The target is an ApaG domain from Martelella, with the sequence MLFCARTRDIEVKVEPLFQTDLSRPQDNCYVWSCSVEVINHGDRRICIVARHWHAADEFGLVRDFGDSATVIGQPVLDPGQHFQYRSAGPLKTPSGVMFGHCLMQMEDGELLEIALPGCSLDSPYAGHRMN

The starting design is a 69-residue minibinder, with the sequence HLTPIERRIKMYERMILKLQAQIDRVNAEMAADPGGVDEGELQERRSYLQILEAAKVAELKSLIKELAA

Co-folded model of the target and the binder:
Amino acid sequence: MLFCARTRDIEVKVEPLFQTDLSRPQDNCYVWSCSVEVINHGDRRICIVARHWHAADEFGLVRDFGDSATVIGQPVLDPGQHFQYRSAGPLKTPSGVMFGHCLMQMEDGELLEIALPGCSLDSPYAGHRMN
Amino acid sequence: HLTPIERRIKMYERMILKLQAQIDRVNAEMAADPGGVDEGELQERRSYLQILEAAKVAELKSLIKELAA
Repeated sequence: MLFCARTRDIEVKVEPLFQTDLSRPQDNCYVWSCSVEVINHGDRRICIVARHWHAADEFGLVRDFGDSATVIGQPVLDPGQHFQYRSAGPLKTPSGVMFGHCLMQMEDGELLEIALPGCSLDSPYAGHRMN
Repeated sequence: HLTPIERRIKMYERMILKLQAQIDRVNAEMAADPGGVDEGELQERRSYLQILEAAKVAELKSLIKELAA
């Protein structure tokens, strides 16, 4: 399922994909891979300064999702450029949510907080394990 | 401008993070004085906060699904 958010002229698209082969339900390990695309529809260059992804499970346990240390390499996006990367991480429950934000700097020095779309993570095991 | 459902989603995101911060402070307090006099009270407070957080996560998931529909 594709989730989208837009903040001014910056669009973020996220596609979570459940990783059946990497997951071990018997060990409460439910692995997700997320394809993230950032699109600069504006007329100014942007630089990603910081990124904060959170994953919350069915018990409310909140963790950083994926490698929090610059998986995206802190890219610079010129007008019209797209940047795509992939991040992966486990949940301890069959379902959960992801949400967060990026802090970006415009070429004129302005700092802008970009929303990352809220994502529902629903593995094939959702509903069965909870019963 | 955010729509009403987008504002609610952001509100629940903030509440979840604030609850997690409170849980983190309880965990830090317990780690600083393992087996201390207040451990039982701290464990009860953590348990209550976790129940609240799980309820907010469930509501956030419902709102995300509604927005995507």

The site lies mostly on the target's strands, with nonpolar surface at Phe3, Ala56, Val97 and Phe99, exposed backbone around Gly60, and a negative charge at Asp122. The binder's first helix meets it at positions 13 to 20, and its second helix at positions 53 to 65. Every structure and binding effect described here comes from computation and is at best a plausible estimate, not a measurement. Each design is built on the best so far, called the working design.

The first design carries E59K/K61H/S62A. Binder Glu59 and Ser62 make no lasting contact, whereas Lys61 pairs with target Asp122 and hydrogen-bonds to Ser120 and the backbone of Gly96 and Leu121. By the model, this variant is far less likely to bind. It has no reliable placement, so the loss of the lysine's network cannot be separated from the other changes.

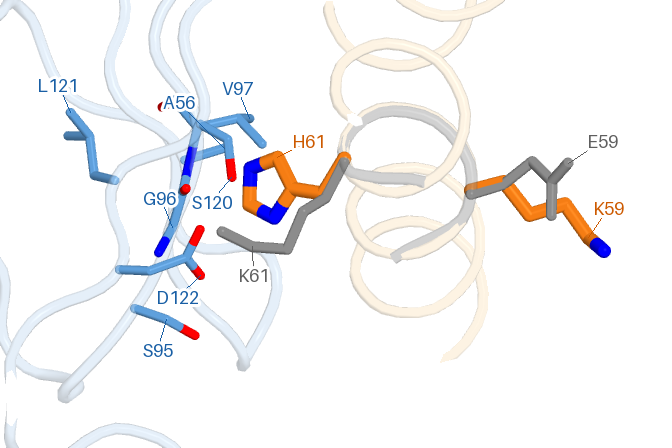
K61H and E59K overlaid on the starting pose near target Gly96, Ser120 and Asp122, with old side chains gray, new ones orange and target residues blue. Throughout, dashed lines are the polar contacts of just the one model drawn; the text counts only contacts that most of the models share.

E13R reverses the charge of a glutamate resting against target Phe99. The mutation is expected to hurt badly. No dependable complex emerges, perhaps because a long, positive side chain suits this spot poorly.

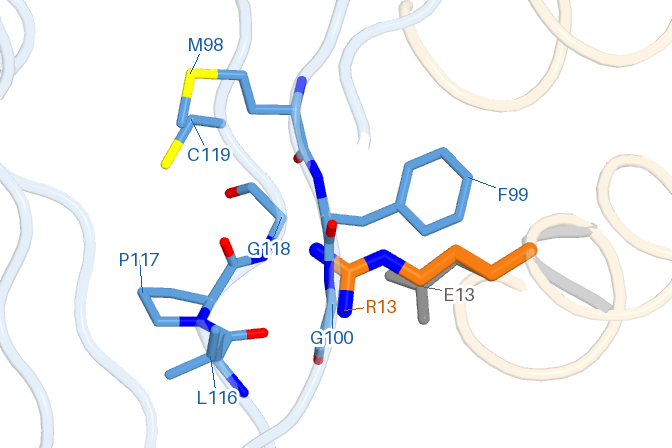
E13R overlaid on the starting pose near target Phe99 and Gly118.

L17F/V57S/K61Y replaces the leucine on target His54 and Phe99, the valine on target Ala56, and the lysine paired with target Asp122. The modelled interface deteriorates sharply, leaving the binder's position uncertain. Crowding by the new rings and lost nonpolar packing at binder position 57 are both possible causes.

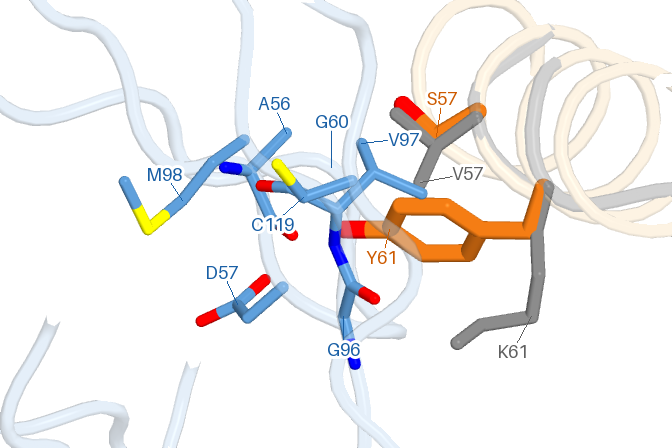
K61Y and V57S overlaid on the starting pose near target Ala56, Gly96 and Val97.

E53K/L60R/K61E alters the glutamate against target Gly60, the leucine over target Val97 and Phe99, and the same lysine. Binding becomes much less likely by the model, which finds no convincing arrangement. A charge on the nonpolar patch or an acid beside target Asp122 could be responsible.

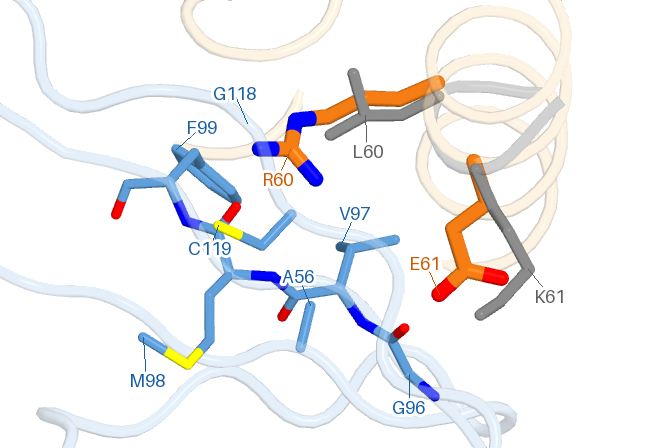
K61E and L60R overlaid on the starting pose near target Gly96, Val97 and Phe99.

A54P substitutes proline for an alanine touching target Phe59. The modelled interaction is essentially unchanged, and the mutation is set aside. Proline also reaches target Gly60, and binder Ala68 meets target Phe3, without evident benefit.

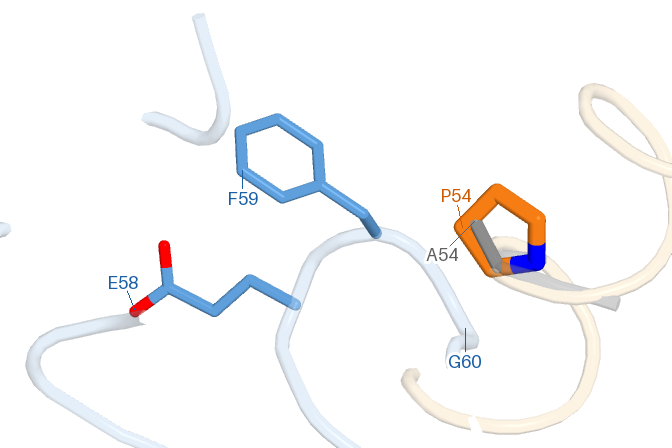
A54P beside target Glu58, Phe59 and Gly60.

E53Q/A54P/K61H combines that proline with changes to the glutamate on target Gly60 and the lysine on target Asp122. The modelled interface improves, and this becomes the working design. Binder Gln53 stays on target Gly60, which the proline touches along with Phe59. Binder His61 lies against target Val97 and Ser120 and hydrogen-bonds to Asp122, while binder Gln20 loses its hydrogen bond to the backbone of target Val62. Removing a negative charge near target Asp57 and Glu58 may help, but that mutation is not tested alone.

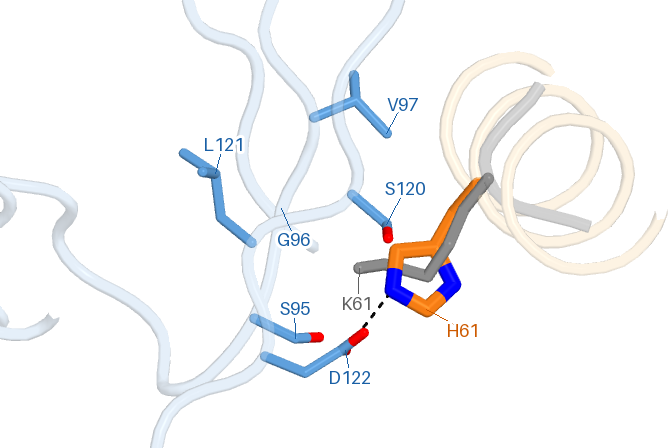
K61H among target Val97, Ser120 and Asp122.

In I16Y/L17A/V57Y, the original isoleucine and leucine both touch target Phe99, and the valine covers target Ala56. The combination is expected to hurt severely. The model cannot place the binder with confidence; plausibly alanine leaves a gap while the tyrosines need more room than the site offers.

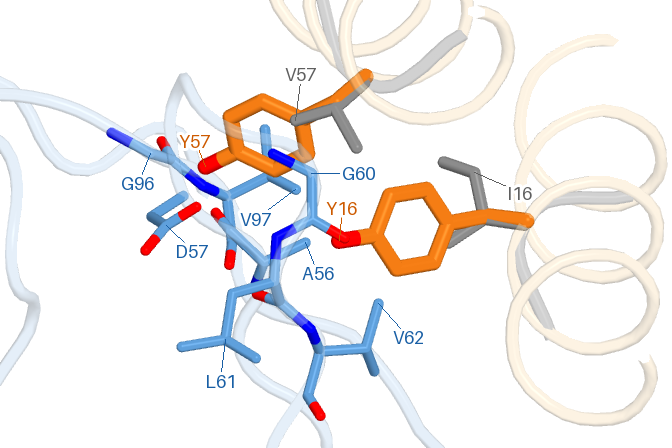
V57Y and I16Y overlaid on the working design's pose near target Ala56, Val62 and Val97.

K10V/L60T/K65Y changes a lysine grazing target Ala115 and Leu116, the leucine on target Val97 and Phe99, and a lysine salt-bridged to target Asp122. By the model, the design is far less likely to bind and lacks a settled position. Reduced nonpolar cover and the missing charge pair may both contribute.

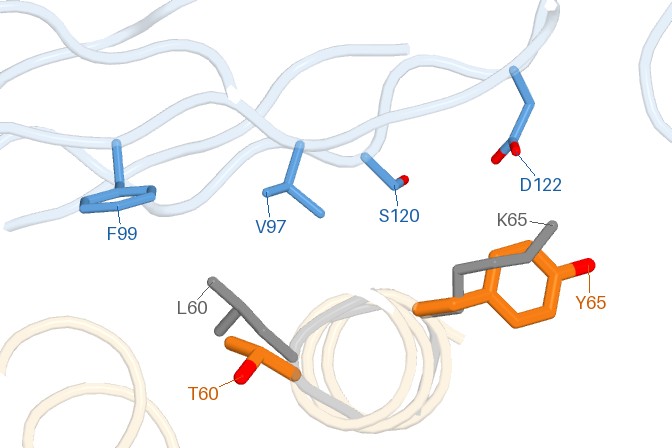
L60T and K65Y overlaid on the working design's pose near target Val97, Phe99 and Asp122.

I51S replaces a second-helix isoleucine that has no consistent contact with the target. The modelled interaction gets stronger, and the mutation joins the working design. Serine makes no lasting contact either, but binder Gln50 gains a hydrogen bond to the backbone of target Gly60, while binder His61 and Lys65 leave target Ser120. The effect seems indirect, and the contacts do not clearly explain it.

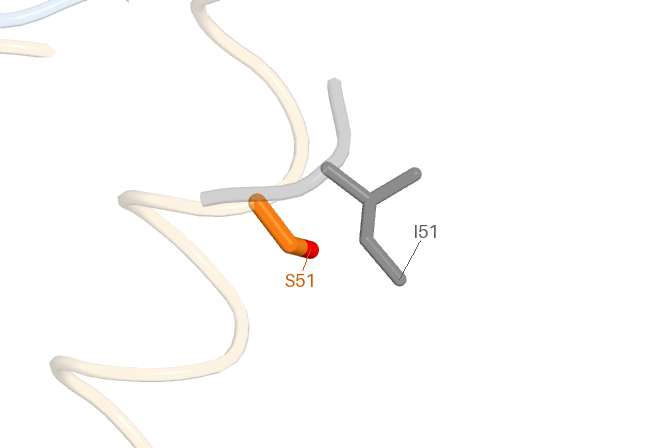
I51S on the binder, with no target residue near enough to draw.

P54V/V57F/K65G exchanges the proline on target Phe59 and Gly60, the valine on target Ala56, and a lysine paired with target Asp122. A large deterioration of the modelled interface follows. The phenylalanine spreads onto target Asp57, Glu58, Gly96 and Val97, the new valine keeps only target Phe59, and glycine loses the salt bridge. Binder Ile16 and Gln50 also lose their contacts, suggesting that the ring displaces the helices, although glycine could destabilize the second helix too.

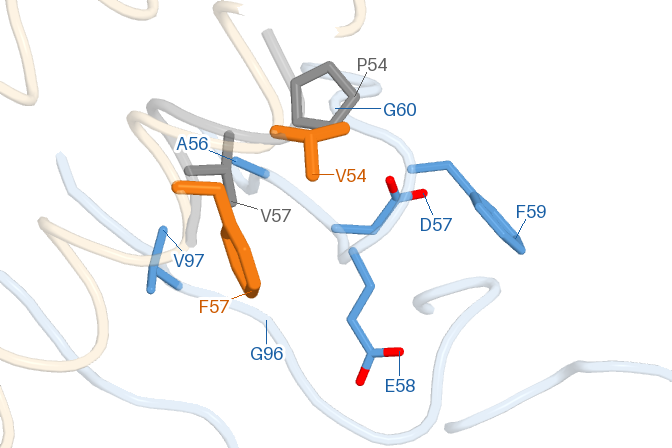
V57F and P54V beside target Ala56, Phe59 and Val97.

V57L adds a single carbon to the side chain facing target Ala56. The modelled interaction gets much weaker. Leucine additionally reaches target Gly60, but binder Gln50 loses its hydrogen bond, binder Pro54 leaves target Phe59, and binder Leu60 leaves target Val97. Apparently even a little extra length here unseats the neighbouring turns.

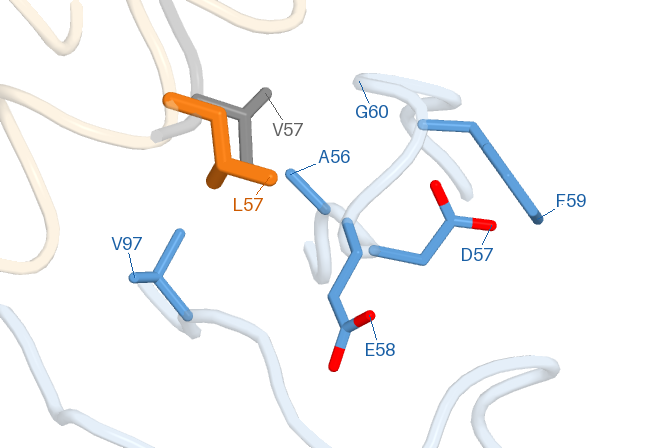
V57L near target Ala56, Gly60 and Val97.

H61K restores lysine where histidine touches target Gly96 and Val97 and hydrogen-bonds to Asp122. The predicted effect is negligible, so histidine stays. Lysine recovers its salt bridge and its original hydrogen bonds. Either residue evidently serves, which suggests that K61H alone explains neither the loss nor the gain it accompanies earlier.

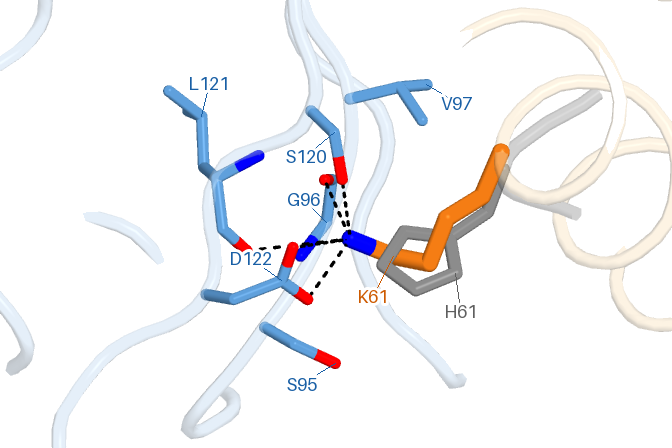
H61K among target Gly96, Ser120, Leu121 and Asp122.

Q50L/Q53A/P54A replaces the glutamines and proline gathered around target Gly60. By the model, binding is about equally likely, and the working design stands. The leucine trades a hydrogen bond for packing against target Leu61, the alanines touch target Gly60 and Phe59, and binder Gln20 regains its bond to target Val62. These exchanges may offset one another.

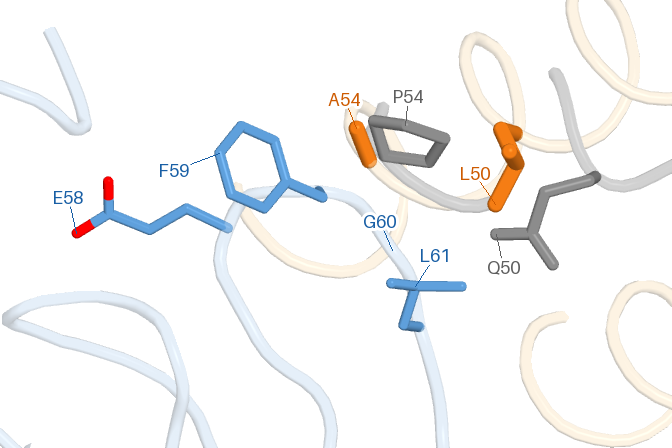
P54A and Q50L beside target Phe59, Gly60 and Leu61.

L17K puts a charge in place of the leucine on target His54 and Phe99. This is expected to hurt. Lysine touches the same residues, so the contacts alone do not explain the loss; its charged tip probably suits this aromatic surface less well than a branched hydrocarbon.

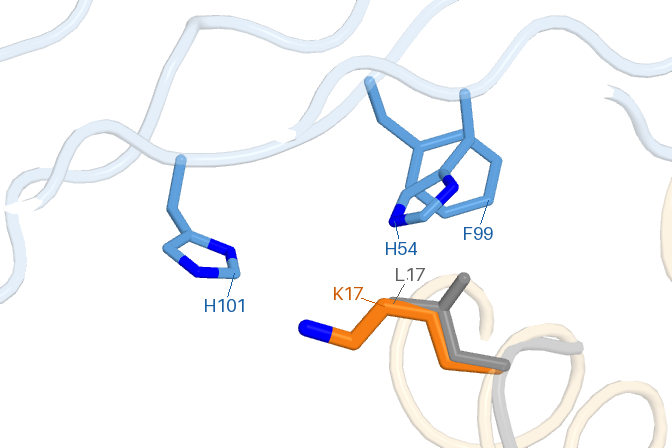
L17K near target His54, Phe99 and His101.

E13V gives the position against target Phe99 a short, nonpolar side chain instead of glutamate. The modelled interface holds level, and the mutation is not kept. Valine retains the contact, although binder Ile16 slips off the same ring. The negative charge thus seems dispensable, pointing to arginine's size or positive charge as the problem in E13R.

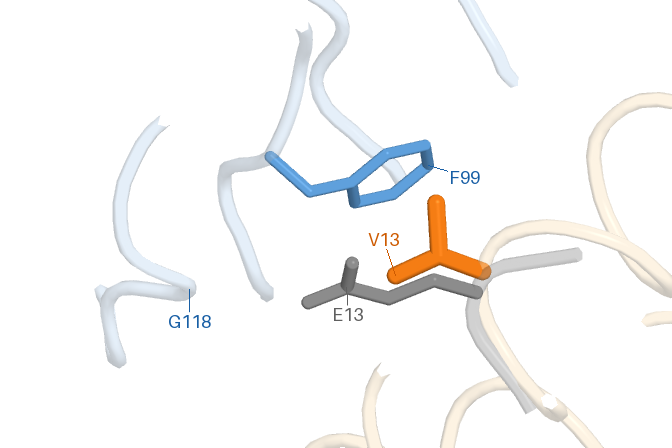
E13V beside target Phe99 and Gly118.

V57M places a flexible, unbranched side chain where valine meets target Ala56. The model makes binding far less likely. Methionine extends to target Asp57, Glu58, Gly60 and Val97, while binder Gln50 and Pro54 lose target Gly60 and binder Ile16 loses target Phe99. As with leucine, wider local contact appears to cost the overall fit.

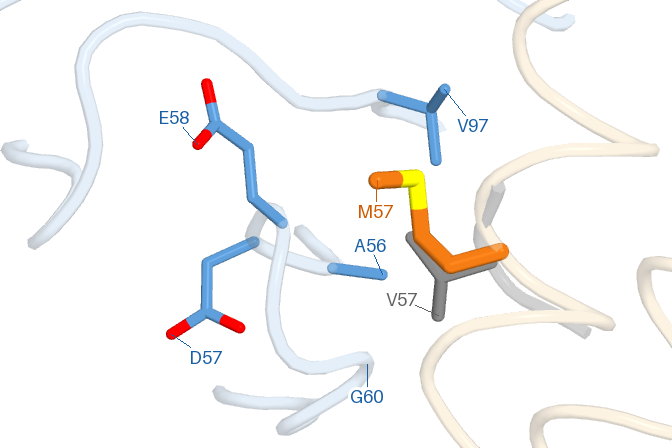
V57M among target Ala56, Asp57, Glu58 and Val97.

E13G/Q50T/I64L changes the glutamate on target Phe99, the glutamine bonded to target Gly60, and an isoleucine nestled among target Phe3, Val97 and Gly118 to Ser120. The modelled interaction weakens. Glycine only brushes the ring, threonine makes no stable contact, and leucine keeps the pocket except for target Phe3. Any of these losses could matter.

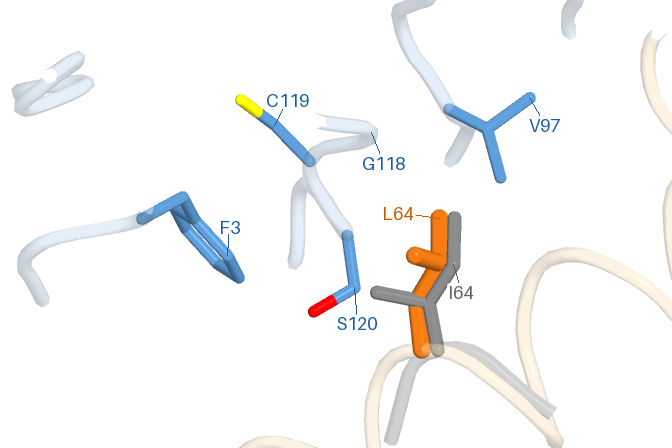
I64L among target Phe3, Val97, Gly118, Cys119 and Ser120.

L17T/Q20Y/P54E replaces the leucine on target His54 and Phe99, the glutamine on target Val62, and the proline on target Phe59 and Gly60. The modelled interface deteriorates greatly. Threonine scarcely reaches the leucine's partners, tyrosine touches target His54 and Val62, and glutamate keeps only target Phe59. Lost nonpolar packing and an acid near target Glu58 are plausible contributors.

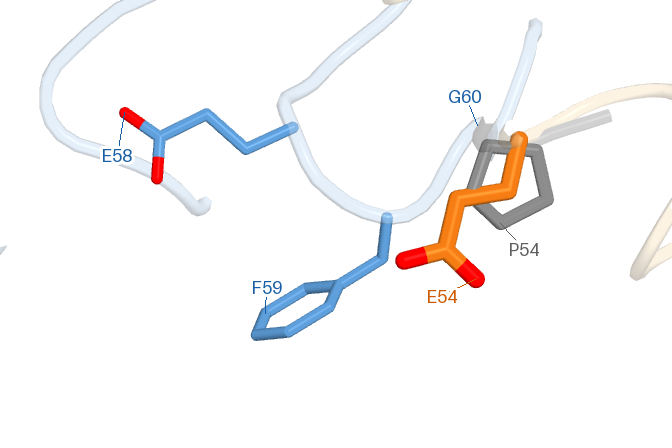
P54E beside target Glu58, Phe59 and Gly60.

The best design overall carries I51S/E53Q/A54P/K61H. It has a confidently predicted interface and, by the model, is far more likely to bind than the start. Its sequence is HLTPIERRIKMYERMILKLQAQIDRVNAEMAADPGGVDEGELQERRSYLQSLQPAKVAELHSLIKELAA

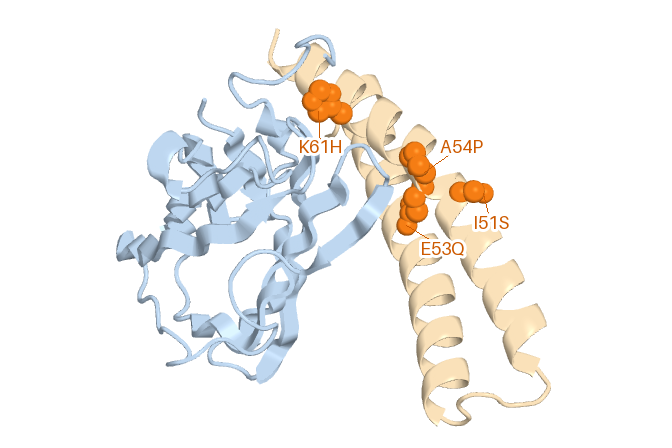
The whole final complex, with the target pale blue, the binder pale orange and the side chains that differ from the start as orange spheres.

The predictions favor a closely fitted nonpolar core: binder Leu17 on target His54 and Phe99, binder Val57 on target Ala56, binder Leu60 across target Val97 and Phe99, and binder Ile64 beside target Phe3. Single mutations support the first two choices, while the evidence for the others comes from combinations. Around this core, the favored binder offers histidine or lysine at 61 and lysine at 65 to target Asp122, with serine at 51 away from the interface. Binder positions 50, 53 and 54 accept more than one uncharged combination, and position 13 accepts glutamate or valine.

The predictions argue against arginine at binder position 13, lysine at 17 and, less certainly, polar replacements at 60. Most consistently, they disfavor side chains larger than valine at 57, where touching more of the target disturbs the surrounding contacts.